The target is the addiction module toxin RelE from Alphaproteobacteria.

Target sequence: MDKAPVHTVVATLAFQKRAKALGVSEAELNAIYDLYQSNPGFGKVEPRTGGLRKGRVAKAATGKSGGYRVFSFFADAANPVFLLWMIDKTDDDSLTGEQKNAFKAALAKLKKELRK

Starting binder: RRIDDFEKDGAARTKAYLIFLKVVLEGKDYKLSDEEKKILKDLEDNTDDPEVKKVVKKIKKKIE

Predicted structure:
Amino acid sequence: MDKAPVHTVVATLAFQKRAKALGVSEAELNAIYDLYQSNPGFGKVEPRTGGLRKGRVAKAATGKSGGYRVFSFFADAANPVFLLWMIDKTDDDSLTGEQKNAFKAALAKLKKELRK
Amino acid sequence: RRIDDFEKDGAARTKAYLIFLKVVLEGKDYKLSDEEKKILKDLEDNTDDPEVKKVVKKIKKKIE
């Protein structure tokens, strides 16, 4: 019986700074990393972002319906999942159009470099 | 620091990918810090992980 390997999860500095600004606890961060290590394709692809996924993650304390939104990119199983951004649903439920355009441009560069 | 907290189970891979991501997203003008240079050299010299070797090669190709 083999233990399945966990997937590589890479949290960008932008994601980490955002999580800190939102007050995300260490326990909540560990739960997020466990989720993506086991399910790197978690979330739904946001339109017009070049493949950015939005995943709903509950806040630990009370299981509120709001929770956090984690923005990730997962090209394929041969590559890590990148955690790129995070929002608190009480503030917003999605990215602005300007943010989506910026992610689309960034992900185009990243996809190109991952294929090489 | 935060990177280190999140890297405990895949530290070499995560270190490599964070440098790679910065280089890719910052473009040719990105200047590796002295710490990043040391990390990259250590990974290149000491890794047995094919994934890390692949990522280090991509980083070096990009900054050439």
């Amino acid at each position: 019986m083999d233990k399945a390997p966990v997937h590589t999860v890479v949290a960008t500095l932008a994601f980490q700074k955002r999580a800190k600004a939102l007050g995300v606890s260490e326990a909540e961060l560990n739960a997020i990393y466990d989720l993506y290590q086991s399910n790197p394709g978690f979330g739904k692809v946001e339109p017009r972002t070049g493949g950015l996924r939005k995943g709903r993650v509950a806040k630990a304390a009370t299981g509120k319906s709001g929770g956090y939104r984690v923005f990730s990119f997962f090209a394929d199983a041969a590559n890590p999942v990148f955690l790129l951004w995070m929002i608190d649903k009480t503030d917003d439920d999605s990215l602005t159009g300007e943010q989506k355009n910026a992610f689309k441009a960034a992900l185009a560069k990243l996809k190109k470099e991952l294929r090489k | 620091r935060r990177i280190d907290d999140f890297e405990k189970d895949g530290a070499a891979r995560t270190k490599a990918y964070l440098i790679f991501l910065k280089v890719v997203l910052e473009g040719k003008d990105y200047k590796l810090s002295d710490e990043e240079k040391k990390i990259l050299k250590d990974l290149e010299d000491n890794t047995d992980d094919p994934e890390v070797k692949k990522v280090v090669k991509k980083i070096k190709k990009k900054i050439e």

All structures and binding effects here are predictions drawn from modelled interfaces, not measurements.

## Positions 3, 6 and 21

What happens with p.Ile3Leu + p.Phe6Ala + p.Leu21Ala, when only Leu21, in binder helix 2, has steady contacts, against target Thr12, Phe82 and Leu110? The modelled interface is about as good, so the parent sequence stays. Ala21 keeps only Phe82, but binder Phe20 and Leu25 pick up target Phe82 and Leu110 respectively, perhaps compensating.

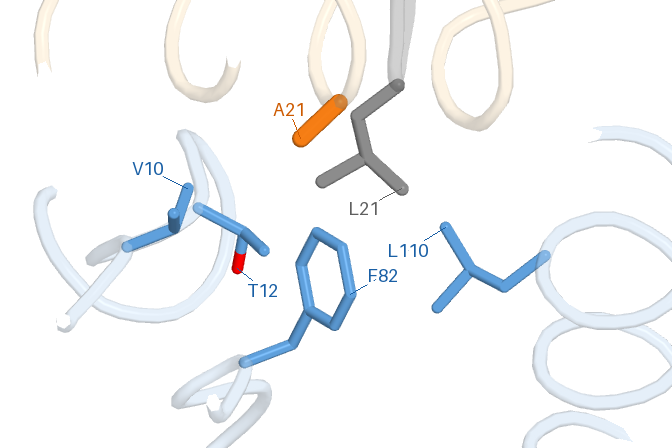
Binder p.Leu21Ala with target Val10, Thr12, Phe82 and Leu110, with the old side chain gray, the new one orange and target residues blue. These views use one predicted model apiece and draw its polar contacts as dashes; a bond that most other predictions lack is treated as absent in the text.

## Positions 6 and 13

Binder Phe6 has no steady target contact, while Arg13 hydrogen-bonds to target Thr8. How does p.Phe6Pro + p.Arg13Lys fare? It brings a predicted loss and is dropped. Lys13 only grazes Thr8, and proline may disturb helix 1, but the effects cannot be separated here.

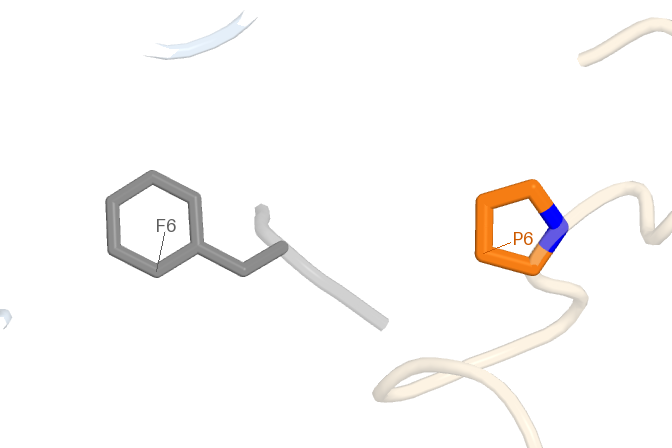
Binder p.Phe6Pro, with the old binder overlaid on the new pose and no target residue nearby.

## Position 22

Does p.Lys22Asn matter, when binder Lys22 only brushes target Leu13? The modelled interface deteriorates, and the parent sequence remains. Asn22 has no steady contact and binder Arg13 stops packing on target Thr8, small changes that do not clearly explain the result.

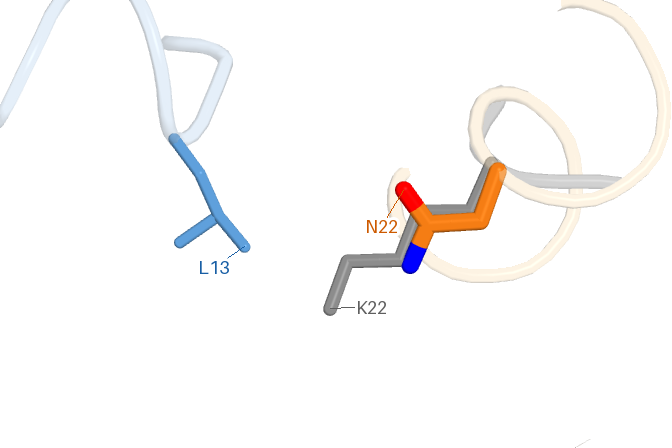
Binder p.Lys22Asn beside target Leu13.

## Position 17

Binder Tyr17, in helix 2, rests against target Val10, Pro80 and Phe82. What does p.Tyr17Trp do? The modelled interface improves, and this variant becomes the parent sequence. Trp17 keeps those partners and adds target Leu114, while binder Lys54 gains a hydrogen bond to the target's Ala78 backbone. The larger ring probably covers this hydrophobic patch more fully.

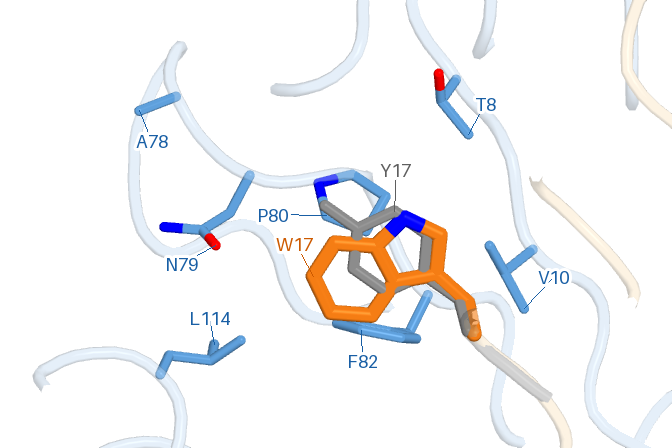
Binder p.Tyr17Trp with target residues including Val10, Pro80, Phe82 and Leu114.

## Positions 3, 14 and 58

Binder Ile3 has no steady contact, Thr14 skims target Val9, and Lys58, in helix 4, hydrogen-bonds to the backbone of target Leu114 and Lys116. What follows from p.Ile3Arg + p.Thr14Trp + p.Lys58Phe? The predicted loss is large, and the variant is discarded. No reliable pose emerges. Phenylalanine cannot replace lysine's hydrogen bonds, though the bulky Trp14 or newly charged Arg3 could also be responsible.

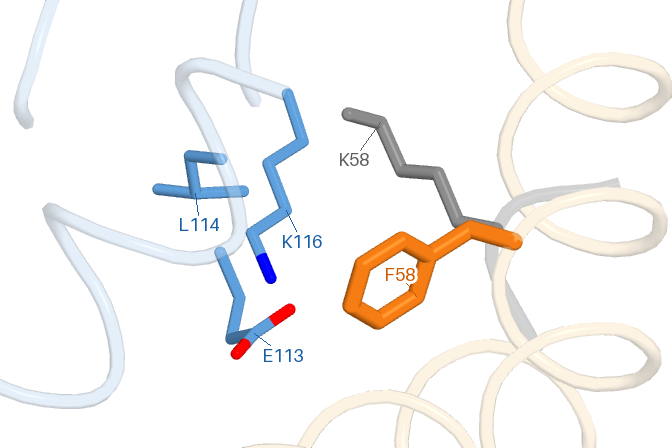
Binder p.Lys58Phe, overlaid on the earlier pose, with target Glu113, Leu114 and Lys116.

## Positions 1 and 5

What about p.Arg1Ser + p.Asp5Glu, where binder Arg1 scarcely meets target Asp2 and Asp5 has no steady partner? The score is essentially unchanged, and the parent sequence stands. Neither new residue engages the target, which probably explains the indifference.

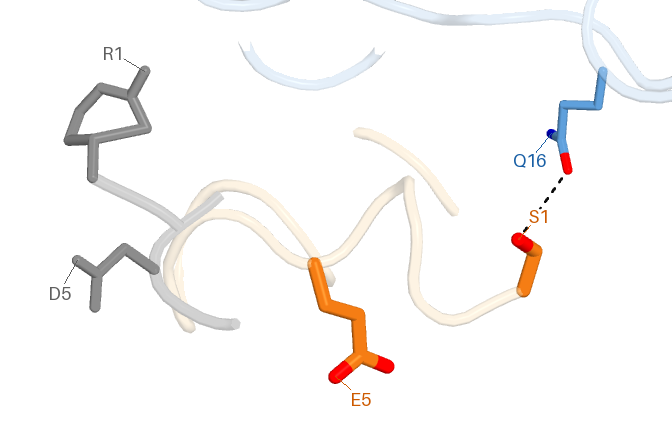
Binder p.Arg1Ser + p.Asp5Glu near target Gln16, with the old binder overlaid on the new pose.

## Position 51

Binder Glu51, in helix 4, hydrogen-bonds to target Thr8. How does p.Glu51Tyr compare? It is far inferior by the score and is set aside. Tyr51 merely brushes target Ala78, the pose shifts, and binder Lys54 and Lys58 lose their bonds to the backbone of target Ala78 and Leu114. The bulky ring may displace the helix.

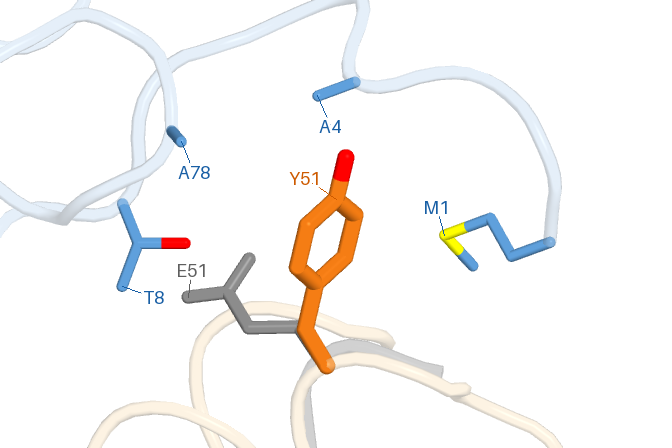
Binder p.Glu51Tyr with target Met1, Ala4, Thr8 and Ala78.

## Positions 1, 17 and 18

Binder Arg1 grazes target Asp2, Trp17 covers target Val10, Pro80, Phe82 and Leu114, and Leu18 also meets Val10. Where does p.Arg1Glu + p.Trp17Phe + p.Leu18Ile lead? The modelled interface deteriorates sharply, leaving the parent sequence in place. The binder finds no dependable pose. A smaller ring at 17 is a plausible cause, although β-branched Ile18 or the charge reversal could contribute.

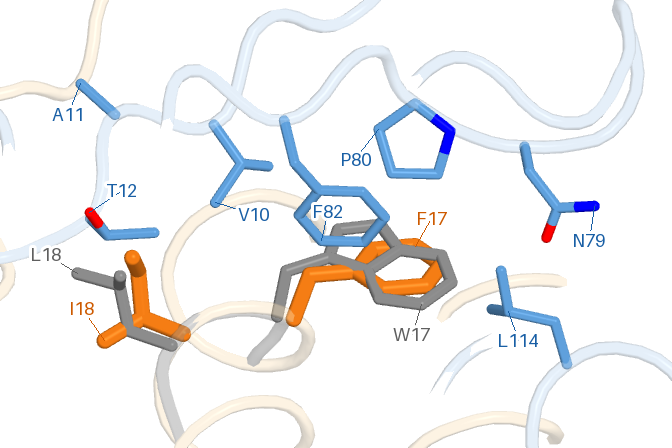
Binder p.Trp17Phe + p.Leu18Ile with target residues including Val10, Pro80, Phe82 and Leu114.

## Positions 20 and 63

Binder Phe20 lies against the target helix bearing Leu110, Glu113 and Leu114, while Ile63 has no steady contact. What comes of p.Phe20Trp + p.Ile63Gln? There is no clear predicted change, so neither is kept. Trp20 adds target Phe82, but binder Lys54 and Lys58 lose backbone hydrogen bonds, and binder Lys62 nears the like-charged target Lys116. These effects may cancel.

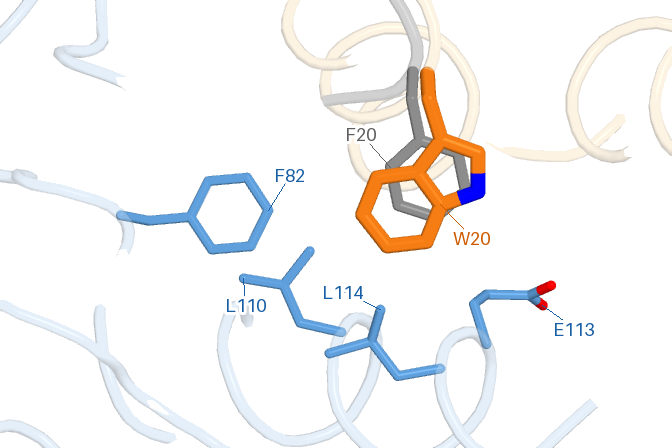
Binder p.Phe20Trp with target Phe82, Leu110, Glu113 and Leu114.

## Positions 2 and 18

How does the binder respond to p.Arg2His + p.Leu18Glu, given that Arg2 has no steady partner and Leu18 touches target Val10? The variant is inferior by the score and is not retained. Glu18 still meets Val10, but binder Arg13 leaves target Thr8. A charge beside hydrophobic valine may be costly.

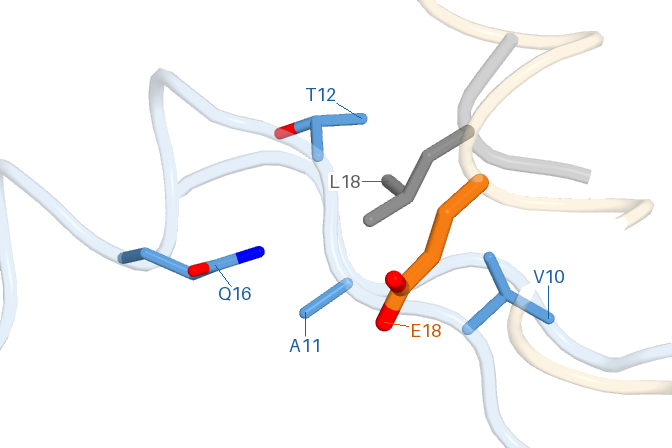
Binder p.Leu18Glu with target Val10, Ala11, Thr12 and Gln16.

## Positions 21 and 22

Binder Leu21 contacts target Thr12, Phe82 and Leu110, and Lys22 now has no steady partner. What does p.Leu21Ala + p.Lys22Asn produce? A predicted gain makes it the new parent sequence. Ala21 keeps Phe82, and Asn22 brushes target Leu13. The pose shifts: binder Phe20 reaches Phe82, and Val24 and Leu25 reach Leu110, while Arg13 and Glu51 lose their bonds to target Thr8.

Alanine may let helix 2 settle differently. Neither substitution brought a gain in its earlier variant, so the benefit seems to depend on the pairing, on binder Trp17, or on both.

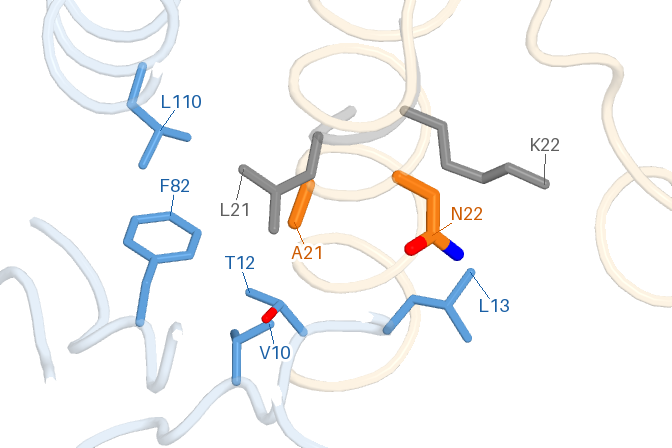
Binder p.Leu21Ala + p.Lys22Asn with target Val10, Thr12, Leu13, Phe82 and Leu110.

## Positions 1, 20 and 22

Binder Arg1 now lacks steady contact, Phe20 meets target Phe82, Glu113 and Leu114, and Asn22 skims target Leu13. What is the effect of p.Arg1Lys + p.Phe20Leu + p.Asn22Arg? A large predicted loss rules it out. The pose moves, Leu20 keeps only Glu113, and binder Glu26 leaves target Leu13. Leucine may be too small to fill the ring's place, though it is not tested alone.

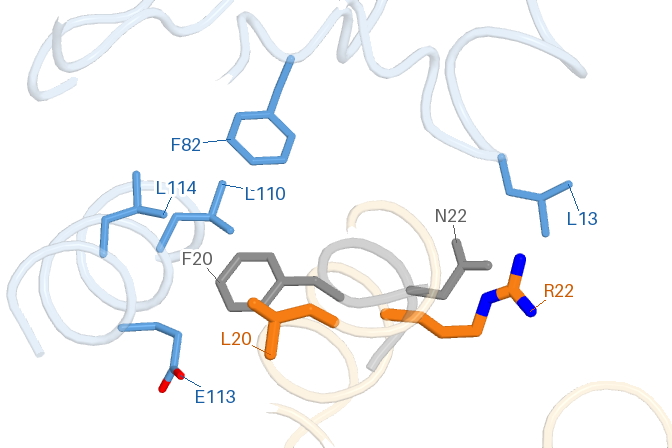
Binder p.Phe20Leu + p.Asn22Arg with target Leu13, Phe82, Leu110, Glu113 and Leu114.

## Positions 18, 20 and 62

Binder Leu18 touches target Val10, Phe20 meets target Phe82, Glu113 and Leu114, and Lys62 forms a salt bridge with that glutamate. How does p.Leu18Ala + p.Phe20Trp + p.Lys62Leu turn out? The modelled interface improves, and all three pass into the parent sequence. Trp20 adds target Leu110 and binder Leu25 reaches target Thr12, while Ala18 and Leu62 make only glancing contact.

Broader hydrophobic packing may outweigh the lost salt bridge. Trp20 brought no net gain earlier, however, so it cannot take sole credit.

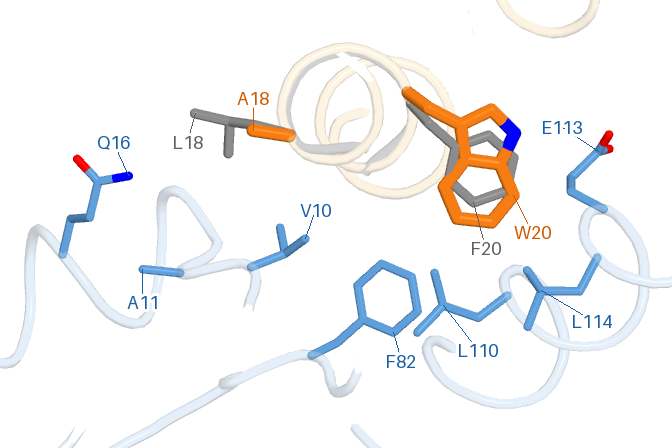
Binder p.Phe20Trp + p.Leu18Ala with target residues including Val10, Phe82, Leu110, Glu113 and Leu114.

## Position 5

Binder Asp5, in helix 1, still has no steady target contact. Does p.Asp5Glu alone make a difference? The score holds about level, and Asp5 stays. Glu5 keeps the charge and also finds no partner, so the target probably senses little change.

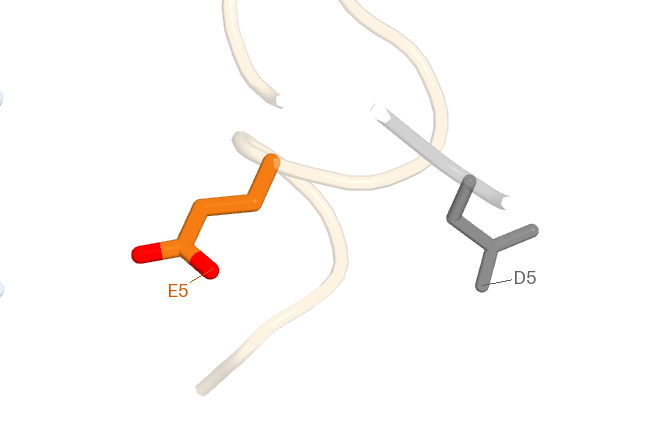
Binder p.Asp5Glu, with the old binder overlaid on the new pose and no target residue nearby.

## Positions 13, 20 and 22

Binder Arg13 grazes target Thr8, Trp20 spans target Phe82, Leu110, Glu113 and Leu114, and Asn22 rests on target Leu13. What does p.Arg13Val + p.Trp20Leu + p.Asn22Ile yield? It is far inferior by the score and is abandoned. The pose shifts and Leu20 has no steady contact, while Val13 and Ile22 keep their predecessors' partners. This again suggests that position 20 needs a large ring, although other substitutions accompany leucine both times.

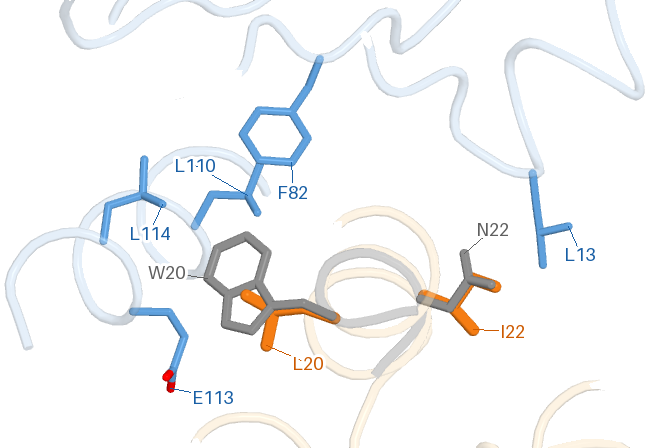
Binder p.Trp20Leu + p.Asn22Ile with target Leu13, Phe82, Leu110, Glu113 and Leu114.

## Positions 13 and 30

Binder Arg13 and the loop residue Tyr30 only lightly touch target Thr8 and Leu13, respectively. What results from p.Arg13Thr + p.Tyr30Leu? The modelled interface deteriorates, so the parent sequence is kept. Thr13 still brushes Thr8, and Leu30 loses steady contact. Such minor changes leave the cause unclear.

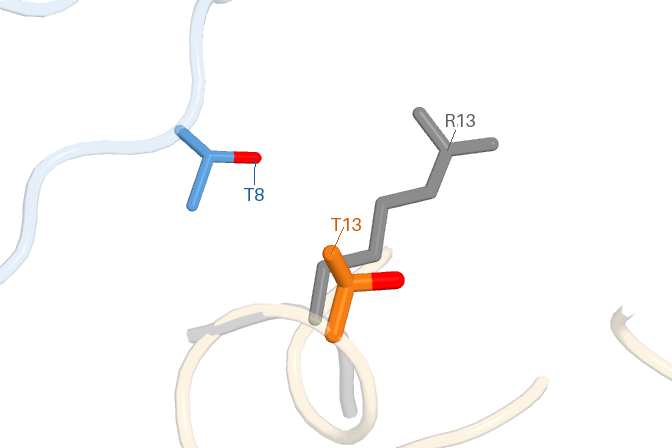
Binder p.Arg13Thr beside target Thr8.

## Position 13

With binder Arg13 just skimming target Thr8, what does p.Arg13Lys do alone? The prediction hardly moves, and Arg13 remains. Lys13 keeps the charge and the light contact. This hints that Pro6 caused the earlier predicted loss, although Arg13 had a hydrogen bond to lose then.

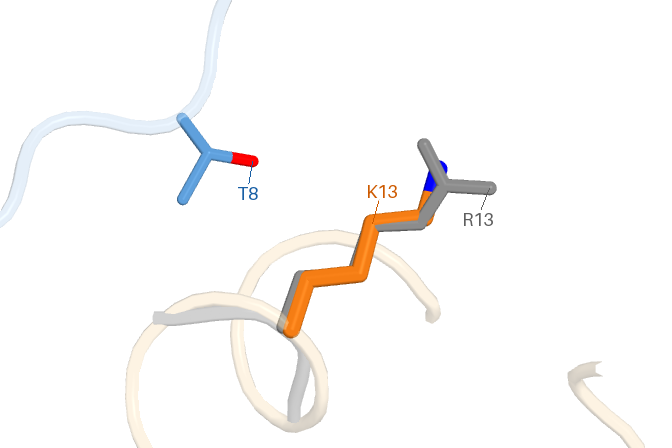
Binder p.Arg13Lys beside target Thr8.

## The resulting binder

The best design carries p.Tyr17Trp + p.Leu18Ala + p.Phe20Trp + p.Leu21Ala + p.Lys22Asn + p.Lys62Leu. It is far superior to the start by the score, and its interface is predicted with confidence.

Final binder: RRIDDFEKDGAARTKAWAIWANVVLEGKDYKLSDEEKKILKDLEDNTDDPEVKKVVKKIKKLIE

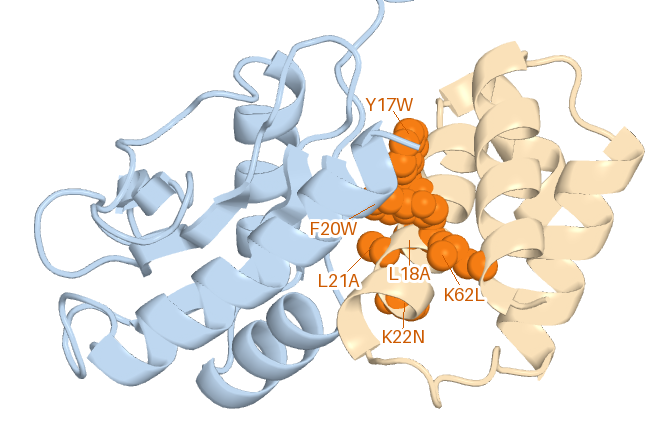
The whole final complex, with the target pale blue, the binder pale orange and side chains that differ from the start as orange spheres.

## What the target wants

The predictions favor a binder whose helix 2 lays large aromatic rings on the target's hydrophobic surface. Binder Trp17 covers target Val10, Pro80 and Leu114, and is the only substitution to give a predicted gain alone. Binder Trp20 spans target Phe82, Leu110, Glu113 and Leu114. Beside these rings, small alanines at 18 and 21 are favored in combination with the other retained substitutions.

Aliphatic side chains extend the patch, with binder Val24 against target Lys109, Leu110 and Glu113, and binder Leu25 against target Thr12, Ala106 and Leu110. At the edges, binder Asn22 and Glu26 rest on target Leu13, and binder Lys58 donates a hydrogen bond to the target's Lys116 backbone. The salt bridge from binder position 62 appears dispensable.

The predictions argue against tyrosine at binder position 51. With less certainty, because these came with other substitutions, they also disfavor shrinking the ring at 17, leucine at 20, a negative charge at 18, phenylalanine at 58 and proline in helix 1.